User: The target is a bacterial TfoX N-terminal domain-containing protein: MATTQEFADKVCRRMAPFGNVRRRKMFGEYLVYVNERPVLTLCDNRVFVKKLPQVAVLMADAECGYPYEGAKEAYLLNLGDDARIDALLPMLMEHTPLPKPRKKKSE

The starting nanobody, numbered sequentially along its chain, is: QVQLQESGGGSVQPGGSLTLSCAASGYLSSLFMVGWFRQAPGKENEGVAAIFIKSGRTTYADSVKGRFTISRDNAKDTVYLRMNSLKPEDTAIYYCASASDPDDFFTGFEYWGQGTQVTVSS

Co-folded model of the target and the binder:
């Protein structure tokens, strides 16, 4: 279980046309942000997209999987599918929530 | 209400071993993950190892793979980091931290212990 830096670089380069790209590495996997929205999860050298209702029709025939243990099922995205990527990213940027502020949760 | 307590830090020579402990008394089974992080002077905080509490599956940073082993003992509500073949570059304050929600994998861990110093010096 790990995503190579080379793969993460490739994904981030592919996202550059859509906005300001950054990534966060955690335990060998990556979260990719475009304009501060966490649009892609990279696990095991695969690209995952959250199952947002707004992208369900576009992604209806996509393969699904789990990025890591305990995660919600997500769509797999083929980096070579330029038409799908070009349609998908604007929708993800519009509909993906901004990250929650980091804080201690009171219980 | 989450409380994590590290122990087991100390000084060792290069090539030595230490085992760190992280006590999560009465709470471990409700967590999603526990991870070990380290902070050295002048360097950014680095997540070195984590364990999924339910399955026991583990993951490691490349810098420690093959040398460090994370494990848990559910009966003692404790997570361990066994560190072998220690190098001066491993010198840092080591923290355990916990995540209770799978979505916290990337957003960072919610609770952190106080830290324990590990010093590897020739």
């Amino acid at each position: 279980m790990a995503t190579t830096q080379e793969f993460a670089d490739k994904v981030c380069r592919r996202m550059a046309p859509f906005g300001n790209v950054r990534r966060r590495k955690m335990f060998g996997e990556y979260l990719v942000y475009v304009n501060e929205r966490p649009v892609l999860t990279l696990c095991d050298n695969r690209v995952f997209v959250k199952k947002l209702p707004q992208v369900a029709v576009l992604m209806a025939d996509a393969e699904c999987g789990y990025p890591y243990e305990g995660a919600k099922e997500a769509y797999l995205l083929n980096l070579g599918d330029d038409a799908r990527i070009d349609a998908l990213l604007p929708m993800l940027m519009e509909h993906t929530p901004l990250p929650k502020p980091r804080k201690k949760k009171s219980e | 209400q989450v409380q994590l307590q590290e122990s087991g830090g100390g000084s060792v020579q290069p090539g030595g071993s230490l085992t760190l402990s992280c006590a999560a008394s009465g709470y471990l089974s409700s967590l999603f993950m526990v991870g070990w992080f380290r902070q050295a002077p002048g360097k950014e905080n680095e997540g070195v190892a984590a364990i999924f509490i339910k399955s026991g599956r583990t993951t490691y940073a490349d810098s420690v793979k093959g040398r460090f082993t994370i494990s848990r003992d559910n009966a003692k509500d404790t997570v361990y980091l066994r560190m072998n073949s220690l190098k001066p570059e491993d010198t840092a304050i080591y923290y355990c931290a916990s995540a209770s929600d799978p979505d916290d994998f990337f957003t960072g861990f919610e609770y952190w212990g106080q830290g324990t110093q590990v010093t590897v010096s020739s």

All structures and effects on binding here are computed, not measured.

The first step is Ala50Val, Phe52Arg, Thr59Tyr and Phe106Ile. The binder's Ala50 and Thr59 touch target Phe27, Phe52 touches target Tyr68 and Glu69, and Phe106 lies against target Met26, Glu29, Leu31 and Thr41. Does predicted affinity rise or fall?

Expert: It falls, and no reliable pose emerges. Four contact residues change together, so none can be blamed alone.

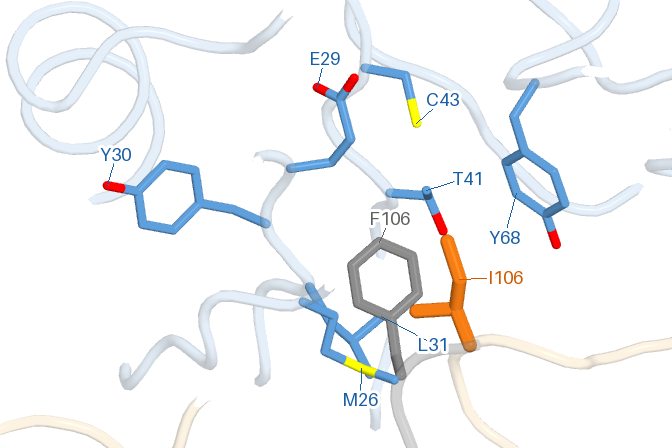
Phe106Ile near target Met26, Glu29, Leu31 and Thr41, with the old side chain gray, the new one orange and target residues blue. Throughout, dashed lines are the polar contacts of just the one model drawn; the text goes by what most predictions agree on, which may be fewer bonds.

User: Back on the starting design, take Phe105Asp, Phe106Lys and Tyr111Gly. Phe105 rests on target Phe27 and Tyr68, while Tyr111 has no steady contact. How well should this variant bind?

Expert: Probably less well than before, and its placement is uncertain. Replacing two neighboring rings in the CDR3 loop with charges may remove too much nonpolar surface.

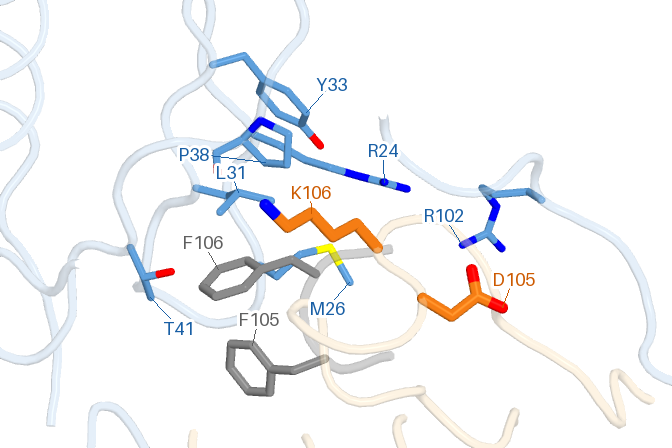
Phe106Lys and Phe105Asp, with target Arg24, Met26, Leu31 and Thr41.

User: Next are Phe52Leu, Arg57Ser and Phe109Gly. Phe52 touches target Tyr68 and Glu69, Arg57 grazes Glu69, and Phe109 meets target Met26 and Phe27. How does this compare with the best design so far?

Expert: Roughly level in predicted binding, so it is not kept. Leu52 still touches target Glu69, Ser57 hydrogen-bonds to it, and Gly109 makes no lasting contact. Gains may offset losses.

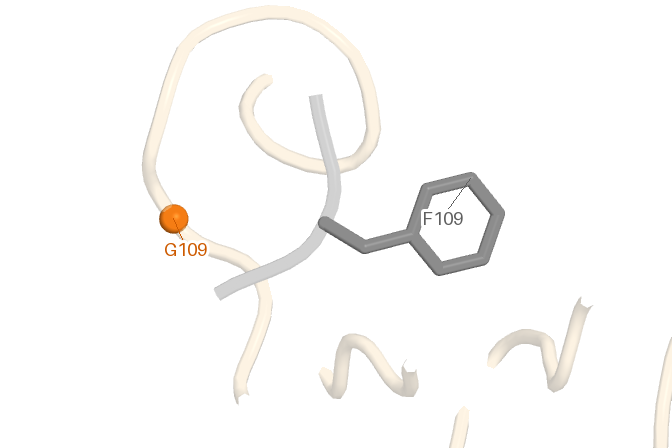
Phe109Gly, with no target residue close enough to be drawn.

User: Could Phe106Lys alone, removing the ring from target Met26, Glu29, Leu31 and Thr41, weaken the interaction?

Expert: It is predicted to stay similar, although the pose is too uncertain to interpret. This mutation alone does not account for the second step's loss.

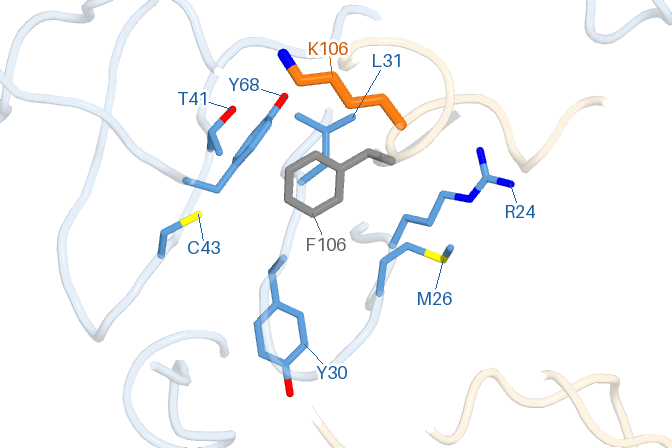
Phe106Lys, with target Met26, Tyr30, Leu31 and Thr41.

User: Consider Ala99Arg, Pro102Glu, Thr107Pro and Glu110Gly. Pro102's backbone hydrogen-bonds to target Tyr68, Glu110 brushes target Lys103, and the other two lack steady contacts. Is modelled binding stronger or weaker?

Expert: Weaker in the prediction, with no dependable pose. Proline restricts the backbone and glycine loosens it, so together these mutations may reshape CDR3.

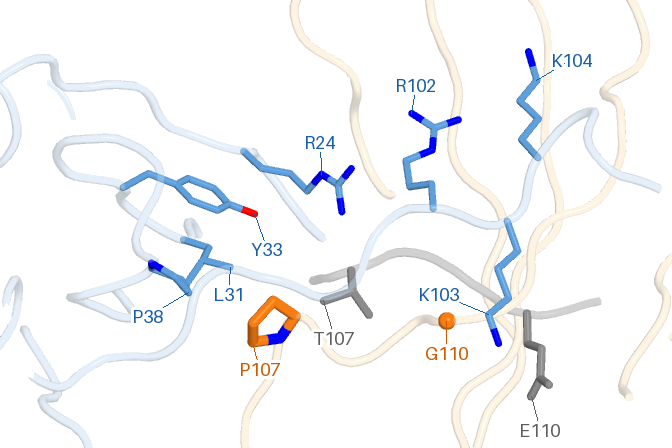
Thr107Pro and Glu110Gly, with target Arg24, Leu31, Pro38 and Lys103.

User: Arg57 only just reaches target Glu69. Does Arg57Leu lose or gain affinity?

Expert: Neither, by prediction. Leu57 packs against Glu69, and the binder's Asn45 gains a hydrogen bond to target Arg24. The arginine's charge seems to contribute little, and the starting design stays.

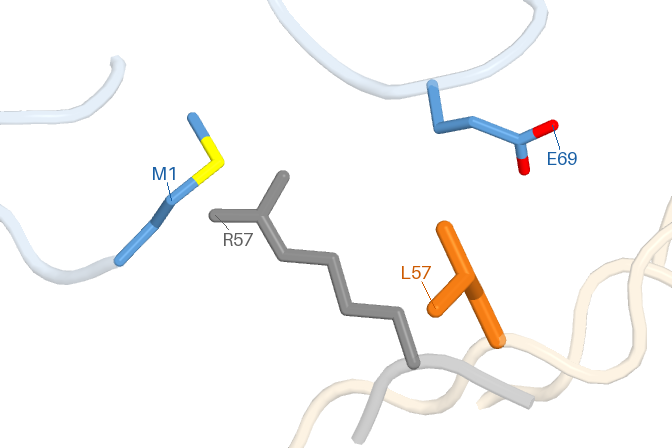
Arg57Leu, with target Met1 and Glu69.

User: Tell me whether Phe106Ile alone, at the contact with target Met26, Glu29, Leu31 and Thr41, gains or loses affinity.

Expert: Predicted affinity is about unchanged. Ile106 touches target Pro38 instead, and the binder's Phe32 picks up target Gly70. The starting design apparently manages without this ring.

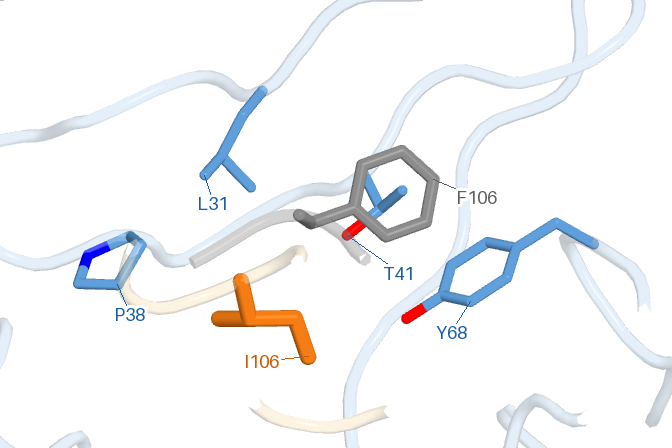
Phe106Ile, with target Leu31, Pro38, Thr41 and Tyr68.

User: Now Ala50Lys, Phe106Leu and Glu110Asp. Ala50 touches target Phe27, Phe106 covers the patch around target Leu31, and Glu110 skims target Lys103. How well should it bind?

Expert: Probably less well, and the model cannot settle on a pose. Since position 106 tolerates other substitutions, a long, charged lysine beside target Phe27 is the likelier cause, though it is not tested alone.

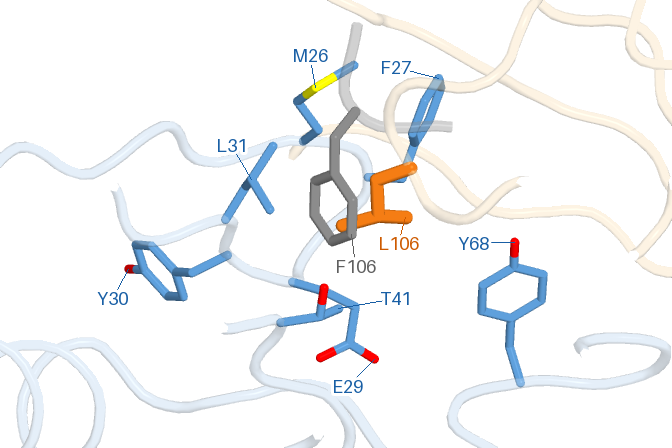
Phe106Leu, with target Met26, Phe27, Leu31 and Thr41.

User: Take Phe32Asp, Phe52Met and Asp103Lys. Phe32 grazes target Tyr68, Glu69 and Gly70, Phe52 touches the first two, and Asp103 brushes target Lys72. Where does this stand against the best design so far?

Expert: Roughly level in predicted binding, with a shifted pose. Asp32 and Met52 have no steady contacts, but Lys103 touches target Ala71 and forms a backbone hydrogen bond with Lys72. The binder's Asp104 also pairs with target Lys50, so the shift may simply trade contacts.

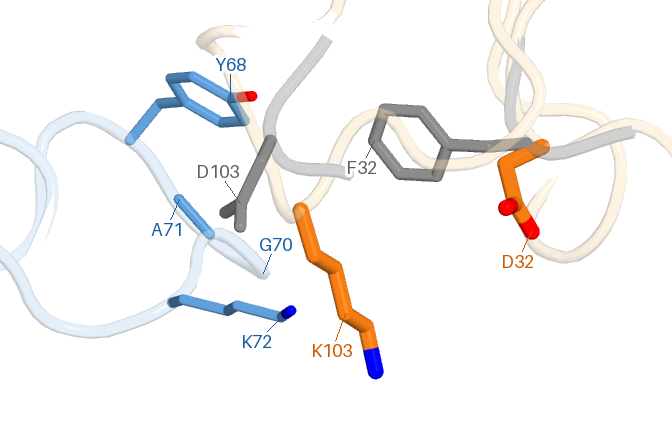
Asp103Lys and Phe32Asp, with target Tyr68, Gly70, Ala71 and Lys72.

User: Ser55 hydrogen-bonds to target Glu69, Thr59 touches target Phe27, Phe106 covers the Leu31 patch, and Gly108 grazes target Arg24. Could Ser55Lys, Thr59Gln, Phe106Arg and Gly108Val weaken the interaction?

Expert: Unlikely; it is predicted to stay similar. Lys55 loses the hydrogen bond, Gln59 only brushes target Phe27 and Tyr68, Arg106 approaches the like-charged target Lys50, and Val108 meets target Pro99. These mostly unfavorable changes do not explain the tie. The starting design still stands.

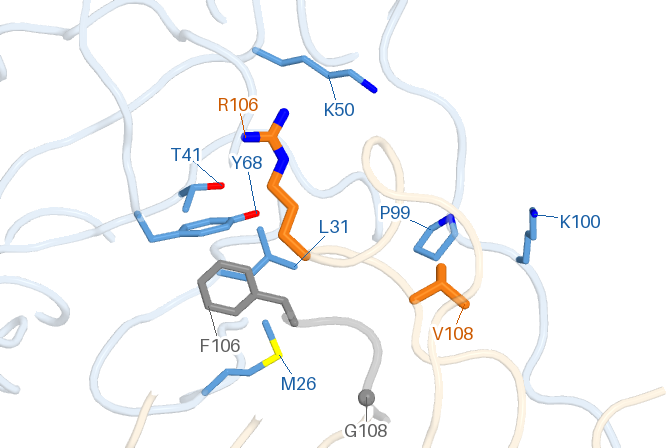
Phe106Arg and Gly108Val, with target Met26, Leu31, Lys50 and Pro99.

User: Phe105 rests on target Phe27 and Tyr68. With Phe105Tyr, is modelled binding stronger or weaker?

Expert: Stronger in the prediction, making this the best design so far. Tyr105 packs against target Lys50, Tyr68 and Ala74, and its backbone hydrogen-bonds to Tyr68. It also hydrogen-bonds to the backbone of target Lys72 and Glu73. The added hydroxyl probably helps by anchoring the ring to that loop.

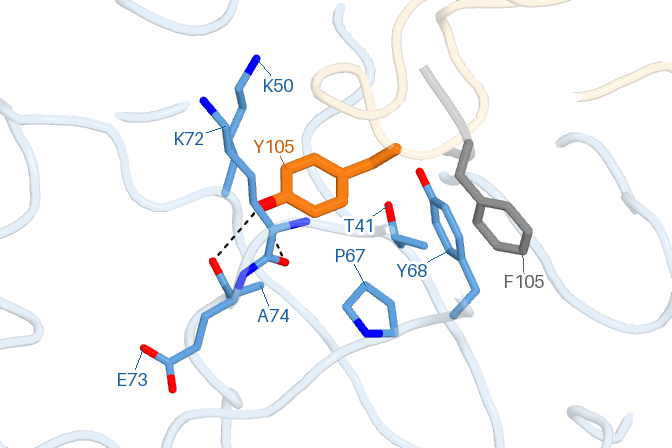
Phe105Tyr, with target Lys50, Tyr68, Lys72, Glu73 and Ala74.

User: On the Tyr105 design, take Met33Val, Ala50Trp, Asp104Glu and Phe109Val. Met33, Ala50 and Phe109 all touch target Phe27, Phe109 also meets target Met26, and Asp104 forms a salt bridge with target Lys100. Is affinity lost or gained?

Expert: It is predicted to be lost, and no trustworthy pose remains. Three side chains around target Phe27 change size at once, which could spoil its fit.

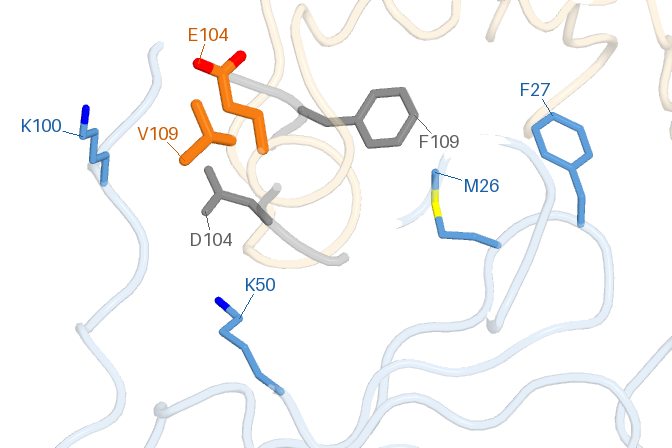
Phe109Val and Asp104Glu, with target Met26, Phe27, Lys50 and Lys100.

User: Tell me whether Ala50Trp alone, where the alanine touches target Phe27, gains or loses affinity.

Expert: It loses a great deal of predicted affinity and has no reliable pose. Alanine's methyl group probably leaves room for the target's ring, which tryptophan would fill. Crowding would also fit the losing combinations with valine and lysine here.

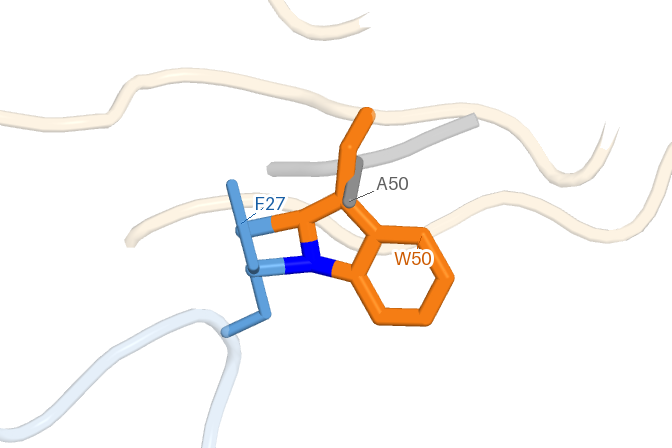
Ala50Trp, with target Phe27.

User: Still on the Tyr105 design, consider Thr59Trp, Thr107Asp and Phe109Trp. Thr59 touches target Phe27, Thr107 touches target Leu31 and Pro38, and Phe109 meets target Met26 and Phe27. How well should it bind?

Expert: Probably far better than before, and it becomes the best design so far. Both tryptophans pack against target Phe27, Trp59 hydrogen-bonds to its backbone, and Asp107 lightly touches target Arg24, Tyr33 and Pro99. The pose shifts: the binder's Tyr105 now packs and hydrogen-bonds at target Met26, while its Gly47 loses backbone bonds to target Lys25 and Phe27. The larger rings may enclose Phe27 better, but no mutation can be credited alone.

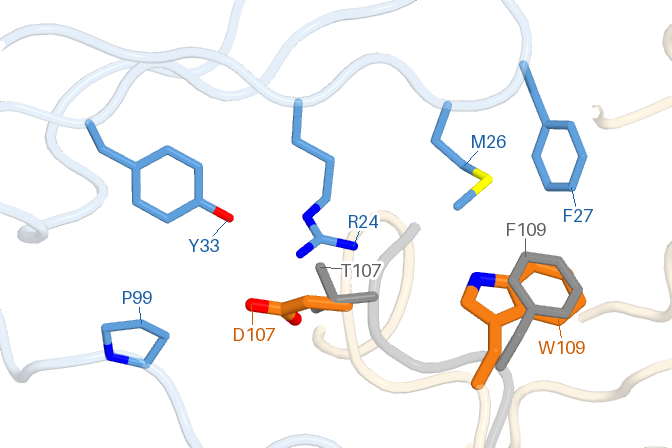
Thr107Asp and Phe109Trp, with target Arg24, Met26, Phe27, Tyr33 and Pro99.

User: Building on that, take Phe32Tyr, Ala99Pro, Ser100Lys and Tyr105Phe. Phe32 touches target Tyr68, and Ala99 and Ser100 have no steady contacts. Tyr105 hydrogen-bonds to the target's Met26 backbone and touches Met26, Phe27, Glu29 and Tyr68. How does this compare?

Expert: It is ahead in predicted binding and is carried forward. Tyr32 packs against target Glu69 and hydrogen-bonds to its backbone, while Phe105 keeps target Phe27 and Tyr68. The binder's Pro99 and Lys100 make no steady contacts, though proline may stiffen CDR3. The hydroxyl at 105 seems dispensable in this setting.

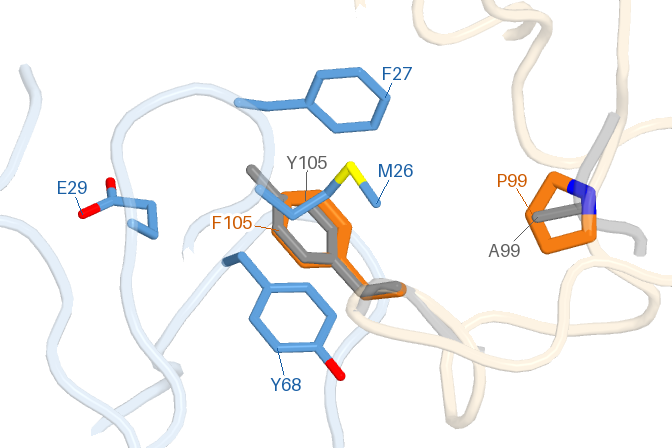
Tyr105Phe and Ala99Pro, with target Met26, Phe27, Glu29 and Tyr68.

User: Phe105 now rests on target Phe27 and Tyr68. Phe106 touches target Met26, Glu29, Tyr30, Leu31 and Thr41, with a backbone hydrogen bond to target Arg24, and Asp107 forms a salt bridge with Arg24. Could Phe105Tyr, Phe106Tyr and Asp107Gln weaken the interaction?

Expert: Yes, it is predicted to weaken sharply, leaving no clear pose. Tyrosine at 105 helped earlier, so suspicion falls more on losing aspartate's charge or adding a hydroxyl to the snugly packed ring at 106.

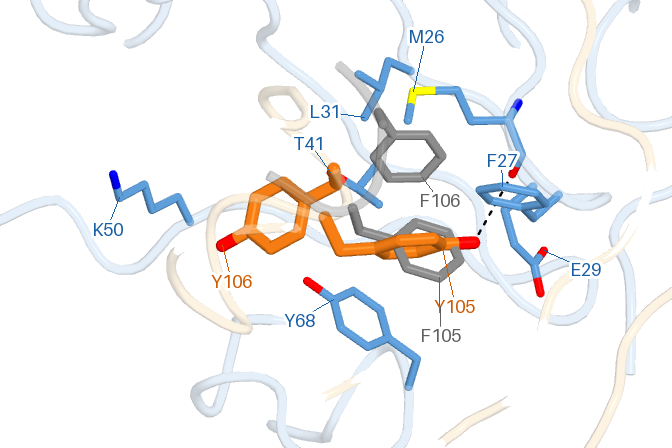
Phe106Tyr and Phe105Tyr, with target Met26, Phe27, Leu31 and Tyr68.

User: Next are Tyr32Arg, Ser55Leu and Phe106Tyr. Tyr32 and Ser55 both hydrogen-bond to target Glu69, and Phe106 occupies the Leu31 patch. Is modelled binding stronger or weaker?

Expert: Much weaker in the prediction, again with an unresolved pose. Phe106Tyr is common to this loss and the previous one, hinting that the site has become selective. However, both hydrogen-bond partners of Glu69 also change.

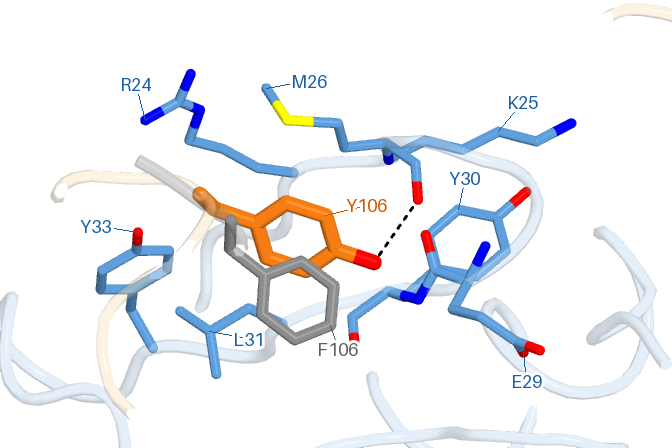
Phe106Tyr, with target Arg24, Met26, Glu29, Tyr30 and Leu31.

User: Take Tyr32Phe, Met33Ile, Trp59Thr and Phe105Arg. Tyr32 holds target Glu69, the other three touch target Phe27, Trp59 also bonds to its backbone, and Phe105 reaches target Tyr68. Is affinity lost or gained against the best design so far?

Expert: Predicted affinity drops greatly, and the pose shifts. Phe32 touches target Glu69 and Gly70 without the hydrogen bond. Ile33 loses Phe27, and Arg105 leaves it too, keeping Tyr68 and bonding to the target's Met26 backbone. Thr59 retains both kinds of contact with Phe27. Thinner packing around that ring may be the cause, despite a new salt bridge from the binder's Asp62 to target Lys25.

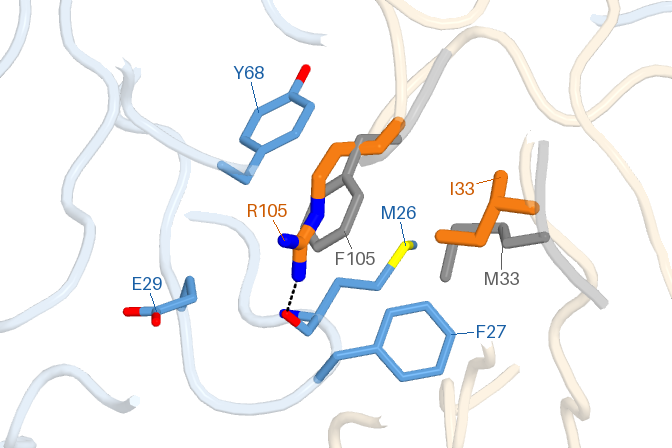
Phe105Arg and Met33Ile, with target Met26, Phe27, Glu29 and Tyr68.

User: Which design is best overall?

Expert: The one carrying Phe32Tyr, Thr59Trp, Ala99Pro, Ser100Lys, Thr107Asp and Phe109Trp, with position 105 back to phenylalanine. It is predicted to bind far better than the start, with a confidently modelled interface.

Its sequence is: QVQLQESGGGSVQPGGSLTLSCAASGYLSSLYMVGWFRQAPGKENEGVAAIFIKSGRTWYADSVKGRFTISRDNAKDTVYLRMNSLKPEDTAIYYCASPKDPDDFFDGWEYWGQGTQVTVSS

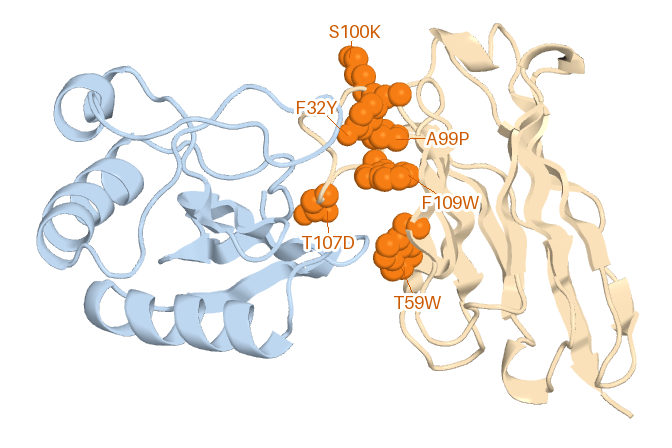
The whole final complex, with the target pale blue, the binder pale orange and side chains that differ from the start as orange spheres.

User: What does this target want from a binder?

Expert: The predictions favor a nonpolar, largely aromatic cradle for target Phe27, built from the binder's Met33, Phe37, Trp59, Phe105 and Trp109, with a small alanine at 50. Beside it, Phe106 covers target Met26, Leu31 and Thr41, although the starting design tolerates substitutes there.

Around this core they favor polar partners. The binder's Tyr32 and Ser55 hydrogen-bond to target Glu69, Pro102's backbone holds target Tyr68, and Asp103 and Asp107 pair with target Lys72 and Arg24.

The clearest thing to avoid is bulk at position 50. Charges at 105, tyrosine at 106 and stripping several side chains from around Phe27 also accompany predicted losses, though only in combinations, so those warnings are less certain.